The target is outer membrane protein NlpB from Enterobacterales.

Target sequence: MQSAADDTGLPMLVVRAPFNPVWQRLPGALEKVGMKVTDSTRSQGSMALTYKPLSDSSWQELGARDPQLVSGDYKLQVGDLDNRSSLQFIDPKGHTLTQSQNDALVAVFQAAFNK

Starting binder sequence: GSEEMSEEQLRQVLRKYRKVFYKIQENGGSISALTPEEKAKNQEFRENYGYYYIKHKKRFRRILKELKEEDES

Predicted starting complex, target first:
Amino acid sequence: MQSAADDTGLPMLVVRAPFNPVWQRLPGALEKVGMKVTDSTRSQGSMALTYKPLSDSSWQELGARDPQLVSGDYKLQVGDLDNRSSLQFIDPKGHTLTQSQNDALVAVFQAAFNK
Amino acid sequence: GSEEMSEEQLRQVLRKYRKVFYKIQENGGSISALTPEEKAKNQEFRENYGYYYIKHKKRFRRILKELKEEDES
Repeated sequence: MQSAADDTGLPMLVVRAPFNPVWQRLPGALEKVGMKVTDSTRSQGSMALTYKPLSDSSWQELGARDPQLVSGDYKLQVGDLDNRSSLQFIDPKGHTLTQSQNDALVAVFQAAFNK
Repeated sequence: GSEEMSEEQLRQVLRKYRKVFYKIQENGGSISALTPEEKAKNQEFRENYGYYYIKHKKRFRRILKELKEEDES
């Protein structure tokens, strides 16, 4: 998983896997980092999420740093990039993440899944 | 919400930002080569239109391609 920006400079997370396996694995991966899928529409690549930050001890057990994201309802857009997939998060105010927030979240996923 | 913007409204938005996007694309999707003024303009796009773009990428990318072809002809 890698931090990147799209053609317009908006932050995105790139996963080196096709859309279908990424879509299937996302709910479990998101839940490990405090994001619960509350609704999804596969045909549109969209998920509604509820984020509750983990406790300090839970972040430490994952080997991750708290990404300092606000709690609330997020949206996730999953894009198909041929043999890769993009993930773009929308915060509770309806804004895309900053590059710094995106980088922090990528680091959380890298820590959680690389042990 | 996205259905509230017409194609002409989307075209006008993209005309405002298209040169910044061309420079980002020429640099492989990196904003590092942008001047401070260009970075501020890209930030403005993110804050005002980032959500609409992410929801409607196909519409925006189609119109941006049309504008690029106009600029190059």

Every structure and binding outcome described here is a computational prediction, not a measurement.

The first mutant has tryptophan in place of Phe45, in the binder's second helix. The starting design has no reliable placement on the target, so the phenylalanine's contacts are unknown. The mutant complex is predicted to be far tighter. Trp45 hydrogen-bonds to target Thr8 and rests against Thr8 and Leu10, probably anchoring the binder through a larger ring and an NH donor that phenylalanine lacks. This mutant becomes the running best.

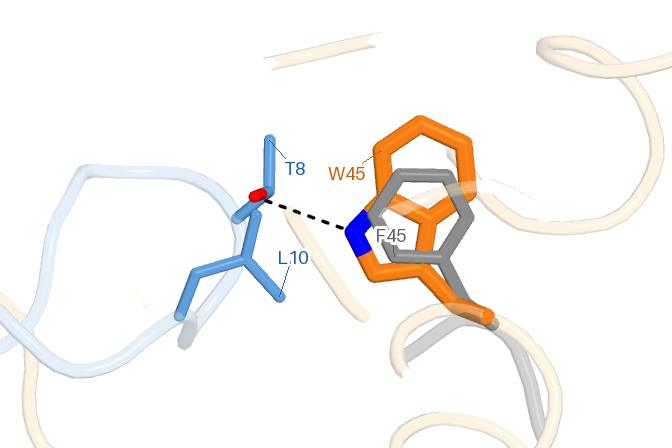
Tryptophan (orange) in place of Phe45 (gray), with target Thr8 and Leu10 (blue). These views use one predicted model apiece and draw its polar contacts as dashes; the description keeps to bonds found in a majority of the models.

The second mutant has lysine in place of Arg46, arginine in place of Glu47 and phenylalanine in place of Tyr53. Arg46 contacts target Leu10 and hydrogen-bonds to the Thr96 backbone, Glu47 grazes target His95, and Tyr53 lies against target Thr8 and Leu10. For predicted binding, the combination is highly detrimental. No dependable pose remains, and no single change can be blamed.

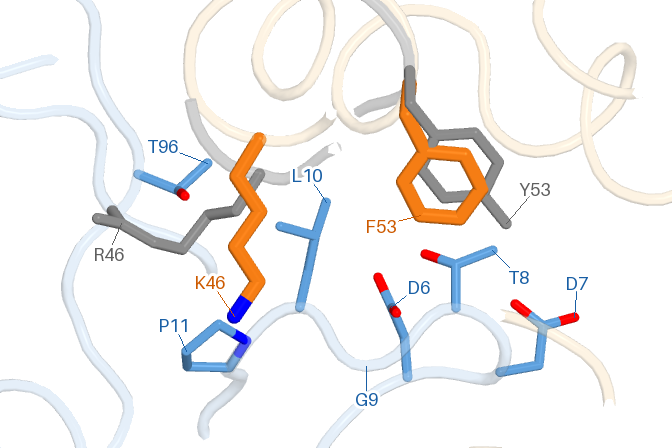
Lysine in place of Arg46 and phenylalanine in place of Tyr53, with target Thr8, Leu10 and Thr96.

Next comes tryptophan in place of Lys55, a second-helix residue that brushes target Gln44 and Gln77. In short, the prediction is worse binding. Trp55 meets target Ser46, Lys75 and Gln77, but binder Arg61 loses its salt bridge to target Asp7. Accommodating the bulky ring may shift the helix.

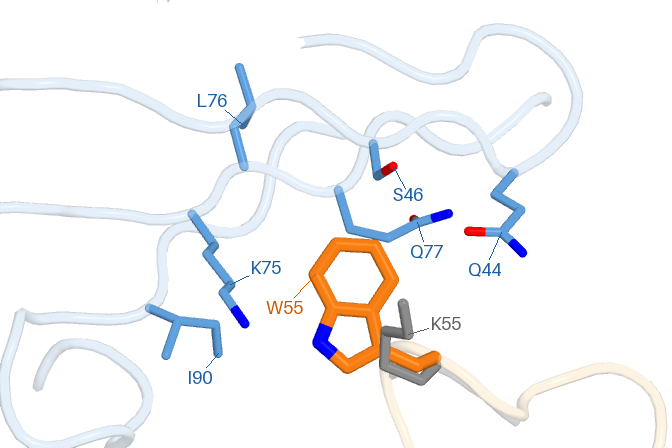
Tryptophan in place of Lys55, with target Ser46, Lys75 and Gln77.

The fourth mutant has histidine in place of Arg46, which spans target Leu10 and Thr96. The modelled complex is far looser than with the running best. The binder has no clear placement, perhaps because histidine is too short to reach the target's Thr96 backbone.

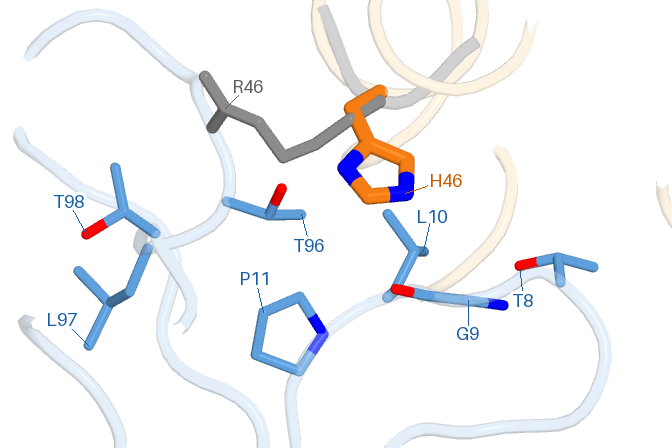
Histidine in place of Arg46, with target Leu10 and Thr96.

The fifth mutant puts leucine in place of the same Arg46, beside target Leu10 and Thr96. For computed binding, this is strongly detrimental. The pose again becomes uncertain. Leucine offers hydrophobic surface but no side-chain donor, suggesting that packing alone cannot replace arginine's reach and hydrogen bond.

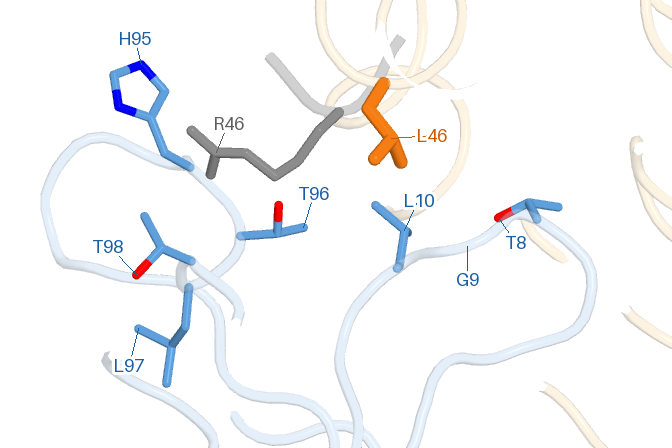
Leucine in place of Arg46, with target Leu10 and Thr96.

The sixth mutant has arginine in place of Lys55, which skims target Gln44 and Gln77. In brief, little change in binding is expected. Arginine keeps the same faint contacts, consistent with one flexible, positive side chain standing in for another.

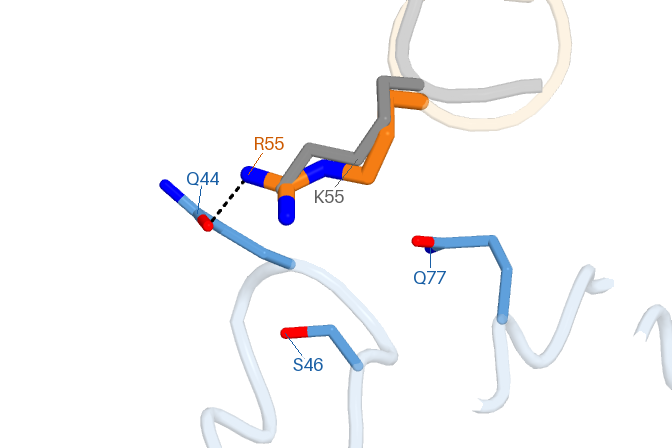
Arginine in place of Lys55, with target Gln44, Ser46 and Gln77.

The seventh mutant alters the second helix with leucine in place of Lys41, valine in place of Ile54 and methionine in place of Lys55. Lys41 has no persistent target contact, Ile54 sits against target Leu10, Gln77, Gln88 and Thr96, and Lys55 grazes target Gln44 and Gln77. The predicted complex is tighter than with the running best, and all three changes are carried forward. Leu41 stays off the interface, Val54 contacts target Gln77, Gln88 and Ile90, and Met55 brushes target Ser46 and Gln77. Binder Tyr51 gains a hydrogen bond to target Lys75. The smaller valine may let the helix settle differently, but its contribution is not isolated.

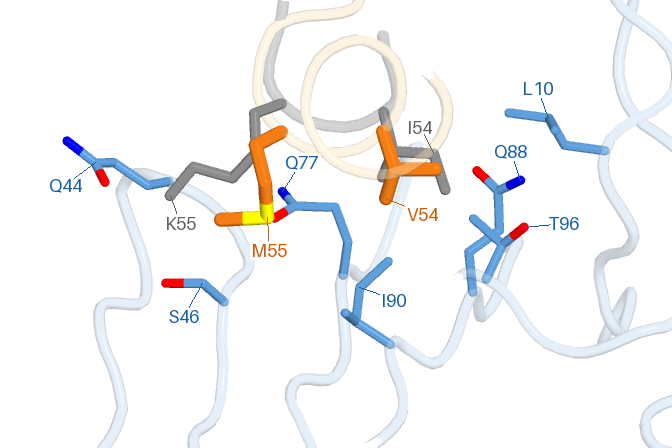
Valine in place of Ile54 and methionine in place of Lys55, with target Gln77, Gln88 and Ile90.

The eighth mutant has tryptophan in place of Phe21, glutamine in place of Ile24 and arginine in place of Tyr53. From the first helix, Phe21 and Ile24 contact target Thr8 and Gly9, respectively. Tyr53 hydrogen-bonds to target Asp7 and lies against Thr8 and Leu10. For modelled binding, these changes are severely detrimental. No convincing pose emerges, possibly because together they disrupt the packing around target Thr8.

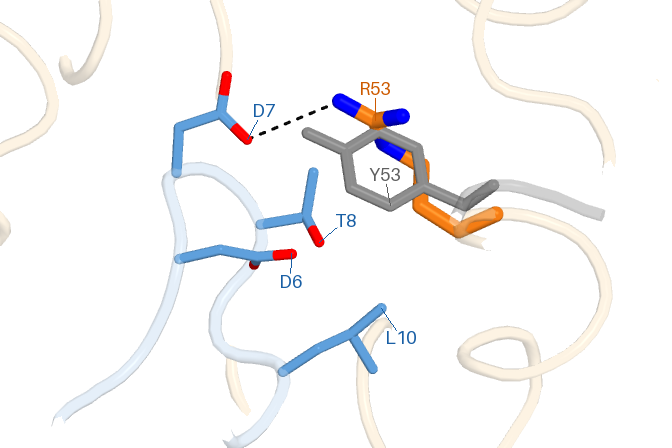
Arginine in place of Tyr53, with target Asp7, Thr8 and Leu10.

The ninth mutant has glutamine in place of Phe21, whose ring rests on target Thr8. Put briefly, much worse binding is predicted. The binder cannot be placed reliably, suggesting that a flexible polar amide substitutes poorly for the ring's nonpolar face.

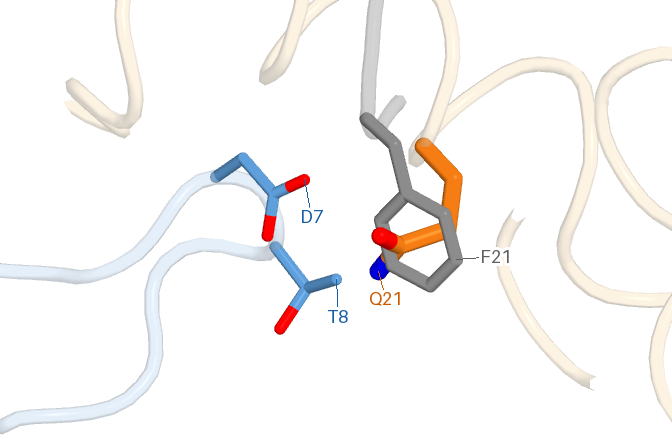
Glutamine in place of Phe21, with target Asp7 and Thr8.

The tenth mutant has serine in place of the terminal Gly1 and alanine in place of Glu69, late in the second helix. Neither original residue consistently touches the target. The computed complex is about as tight as with the running best. The new residues also lack steady contacts, which probably explains the result.

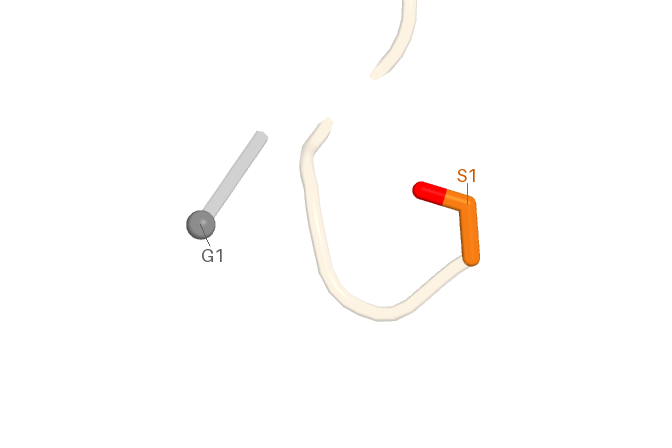
Serine in place of Gly1, with the old binder overlaid on the new pose and no target residue nearby.

The next mutant has methionine in place of Gly1, glutamate in place of Gln12 and phenylalanine in place of Asn42. Only Asn42, in the second helix, engages the target, hydrogen-bonding to its Thr8 backbone. For predicted binding, the set is neutral. Phe42 leans on target Gly9 and Leu10, while binder Ile24, Tyr53 and Met55 gain packing against target Thr8, Asp6 and Gln77, respectively. This packing may offset the lost hydrogen bond. The changes are not kept.

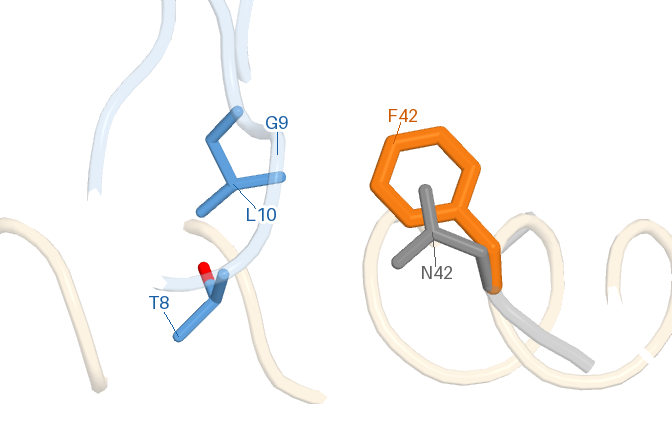
Phenylalanine in place of Asn42, with target Thr8, Gly9 and Leu10.

The twelfth mutant has leucine in place of Phe21, which contacts target Thr8, and glutamine in place of the terminal Ser73, which has no steady partner. In short, far worse binding is expected. Leu21 still meets target Thr8, but binder Ile24 moves from target Gly9 to Thr8, and binder Gln25 loses its hydrogen bond to the target's Asp7 backbone. The first helix appears to sit differently.

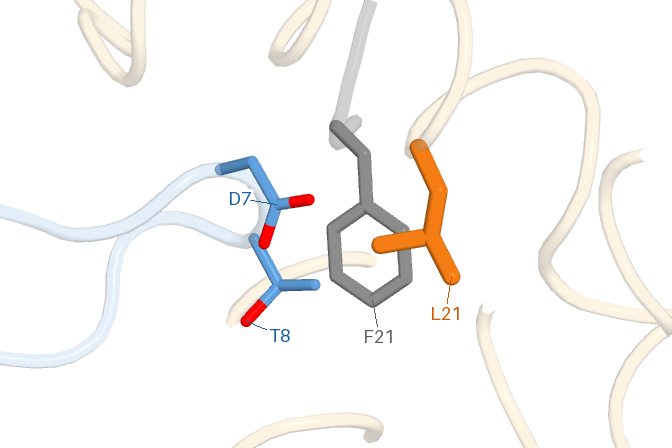
Leucine in place of Phe21, with target Asp7 and Thr8.

The thirteenth mutant has only leucine in place of Phe21, against target Thr8. The predicted complex is looser than with the running best. The same contacts shift, suggesting that the phenyl ring helps position the first helix. The contacts do not explain why the double mutant fares worse still.

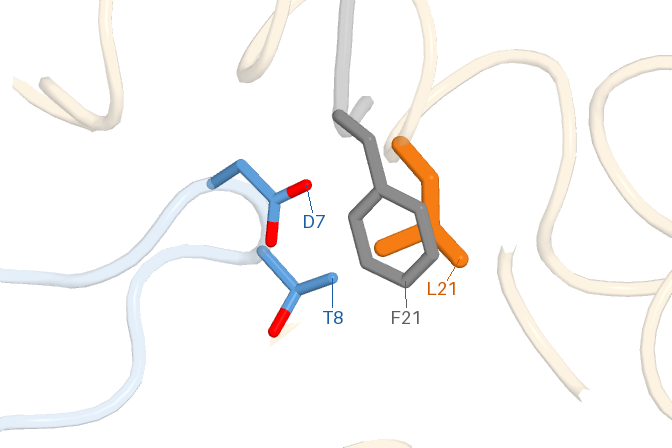
Leucine in place of Phe21 as a single change, with target Asp7 and Thr8.

Next is serine in place of Thr35, a binder loop residue without lasting target contact. For computed binding, the change is neutral. Serine is likewise unengaged, so the missing methyl group probably matters little.

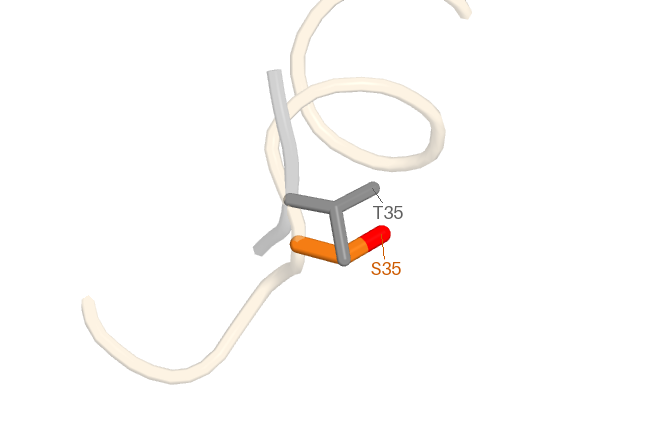
Serine in place of Thr35, with no target residue nearby.

The fifteenth mutant has valine in place of Gly29, a loop residue that just reaches target Ala5. The prediction, briefly, is essentially unchanged binding. Valine adds packing against target Ala5 and Asp6, perhaps too peripheral to help, and is not retained.

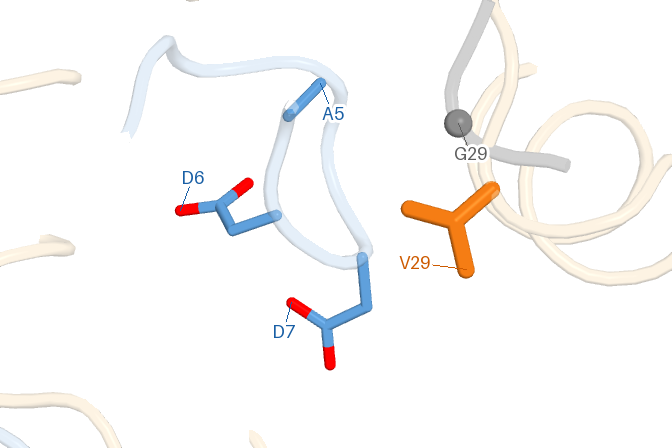
Valine in place of Gly29, with target Ala5, Asp6 and Asp7.

The sixteenth mutant has histidine in place of Asn42 and the original lysine in place of Met55. Asn42 hydrogen-bonds to the target's Thr8 backbone, and Met55 brushes target Ser46 and Gln77. The modelled complex is tighter, and this mutant becomes the running best. His42 keeps the hydrogen bond and adds contact with target Gly9, Lys55 grazes target Gln44 and Gln77, and Ile24 gains contact with target Thr8. Binder Tyr51 loses its hydrogen bond to target Lys75, and binder Tyr53 and Val54 release target Leu10 and Ile90, respectively. Histidine may help by combining a hydrogen bond with ring packing, although the two changes are not separated.

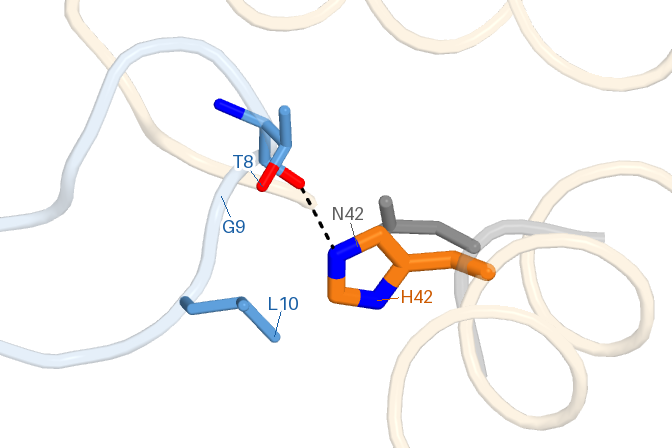
Histidine in place of Asn42, with target Thr8, Gly9 and Leu10.

The seventeenth mutant has serine in place of Gly1 and aspartate in place of first-helix Glu26, both positions lacking steady target contact. For expected binding, the pair is neutral. Neither replacement engages the target, which is the likely reason.

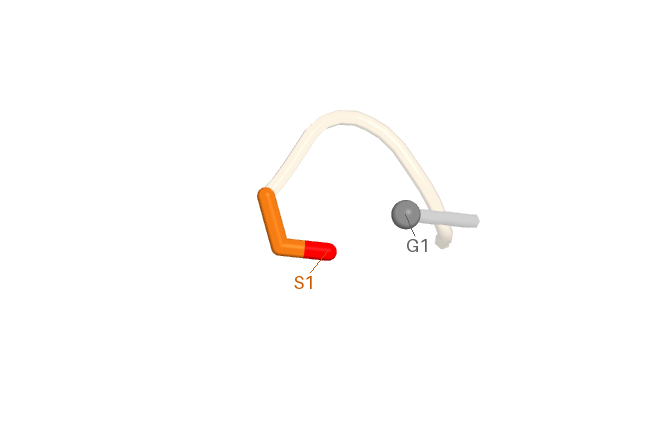
Serine in place of Gly1, with the old binder superimposed on the new pose and no target residue nearby.

The eighteenth mutant has serine in place of Gly1, threonine in place of loop residue Ile31 and methionine in place of Lys55. Only Lys55 touches the target, lightly, at Gln44 and Gln77. In short, predicted binding is about the same. Ser1 and Thr31 stay clear, Met55 rests on target Gln77, Val54 regains target Ile90, and binder Lys57 forms a salt bridge with target Asp6. Binder Ile24 and Tyr51 lose packing against target Thr8 and Lys75, respectively, so gains and losses may cancel.

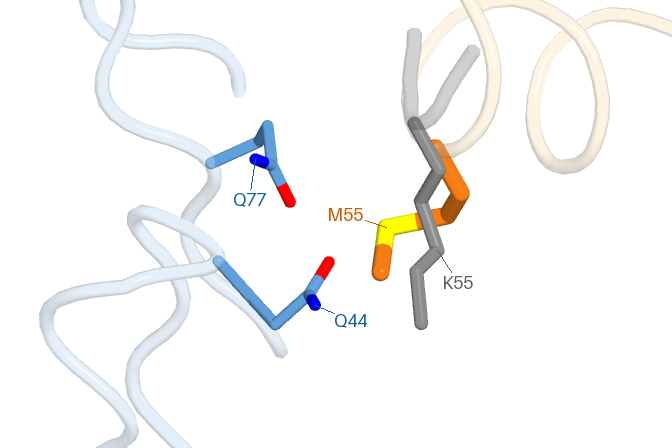
Methionine in place of Lys55, with target Gln44 and Gln77.

The best design overall is the sixteenth mutant, which differs from the start by Leu41, His42, Trp45 and Val54. Its modelled interface is well defined, and its predicted binding is far better than that of the starting design.

Final binder sequence: GSEEMSEEQLRQVLRKYRKVFYKIQENGGSISALTPEEKALHQEWRENYGYYYVKHKKRFRRILKELKEEDES

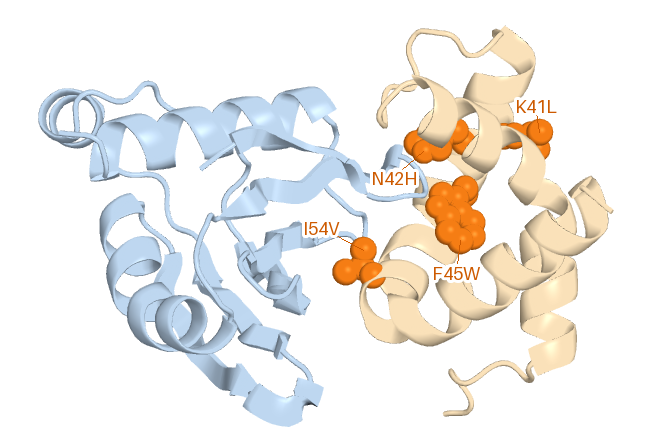
The final complex, with the target pale blue, the binder pale orange and side chains that differ from the start as orange spheres.

The predictions favor a binder that surrounds target Asp7 through Leu10 with packing and hydrogen bonds. The clearest preferences are tryptophan at binder position 45, providing both a broad ring and a donor; phenylalanine at 21, against target Thr8; and arginine at 46, reaching the target's Thr96 backbone. Histidine at 42, tyrosine at 53 and aliphatic residues at 24 and 54 also appear suitable, although they are tested only in combinations. Binder Gln25 and Arg61 make polar contacts with target Asp7, while binder Tyr51, Val54 and Lys57 extend the interface across target strand residues Lys75, Gln77, Gln88 and Ile90.

The predictions disfavor histidine or leucine at binder position 46, glutamine or leucine at 21, and tryptophan at 55, where flexible side chains are tolerated. Changes confined to positions away from the interface make little computed difference, and added contact alone does not ensure better predicted binding.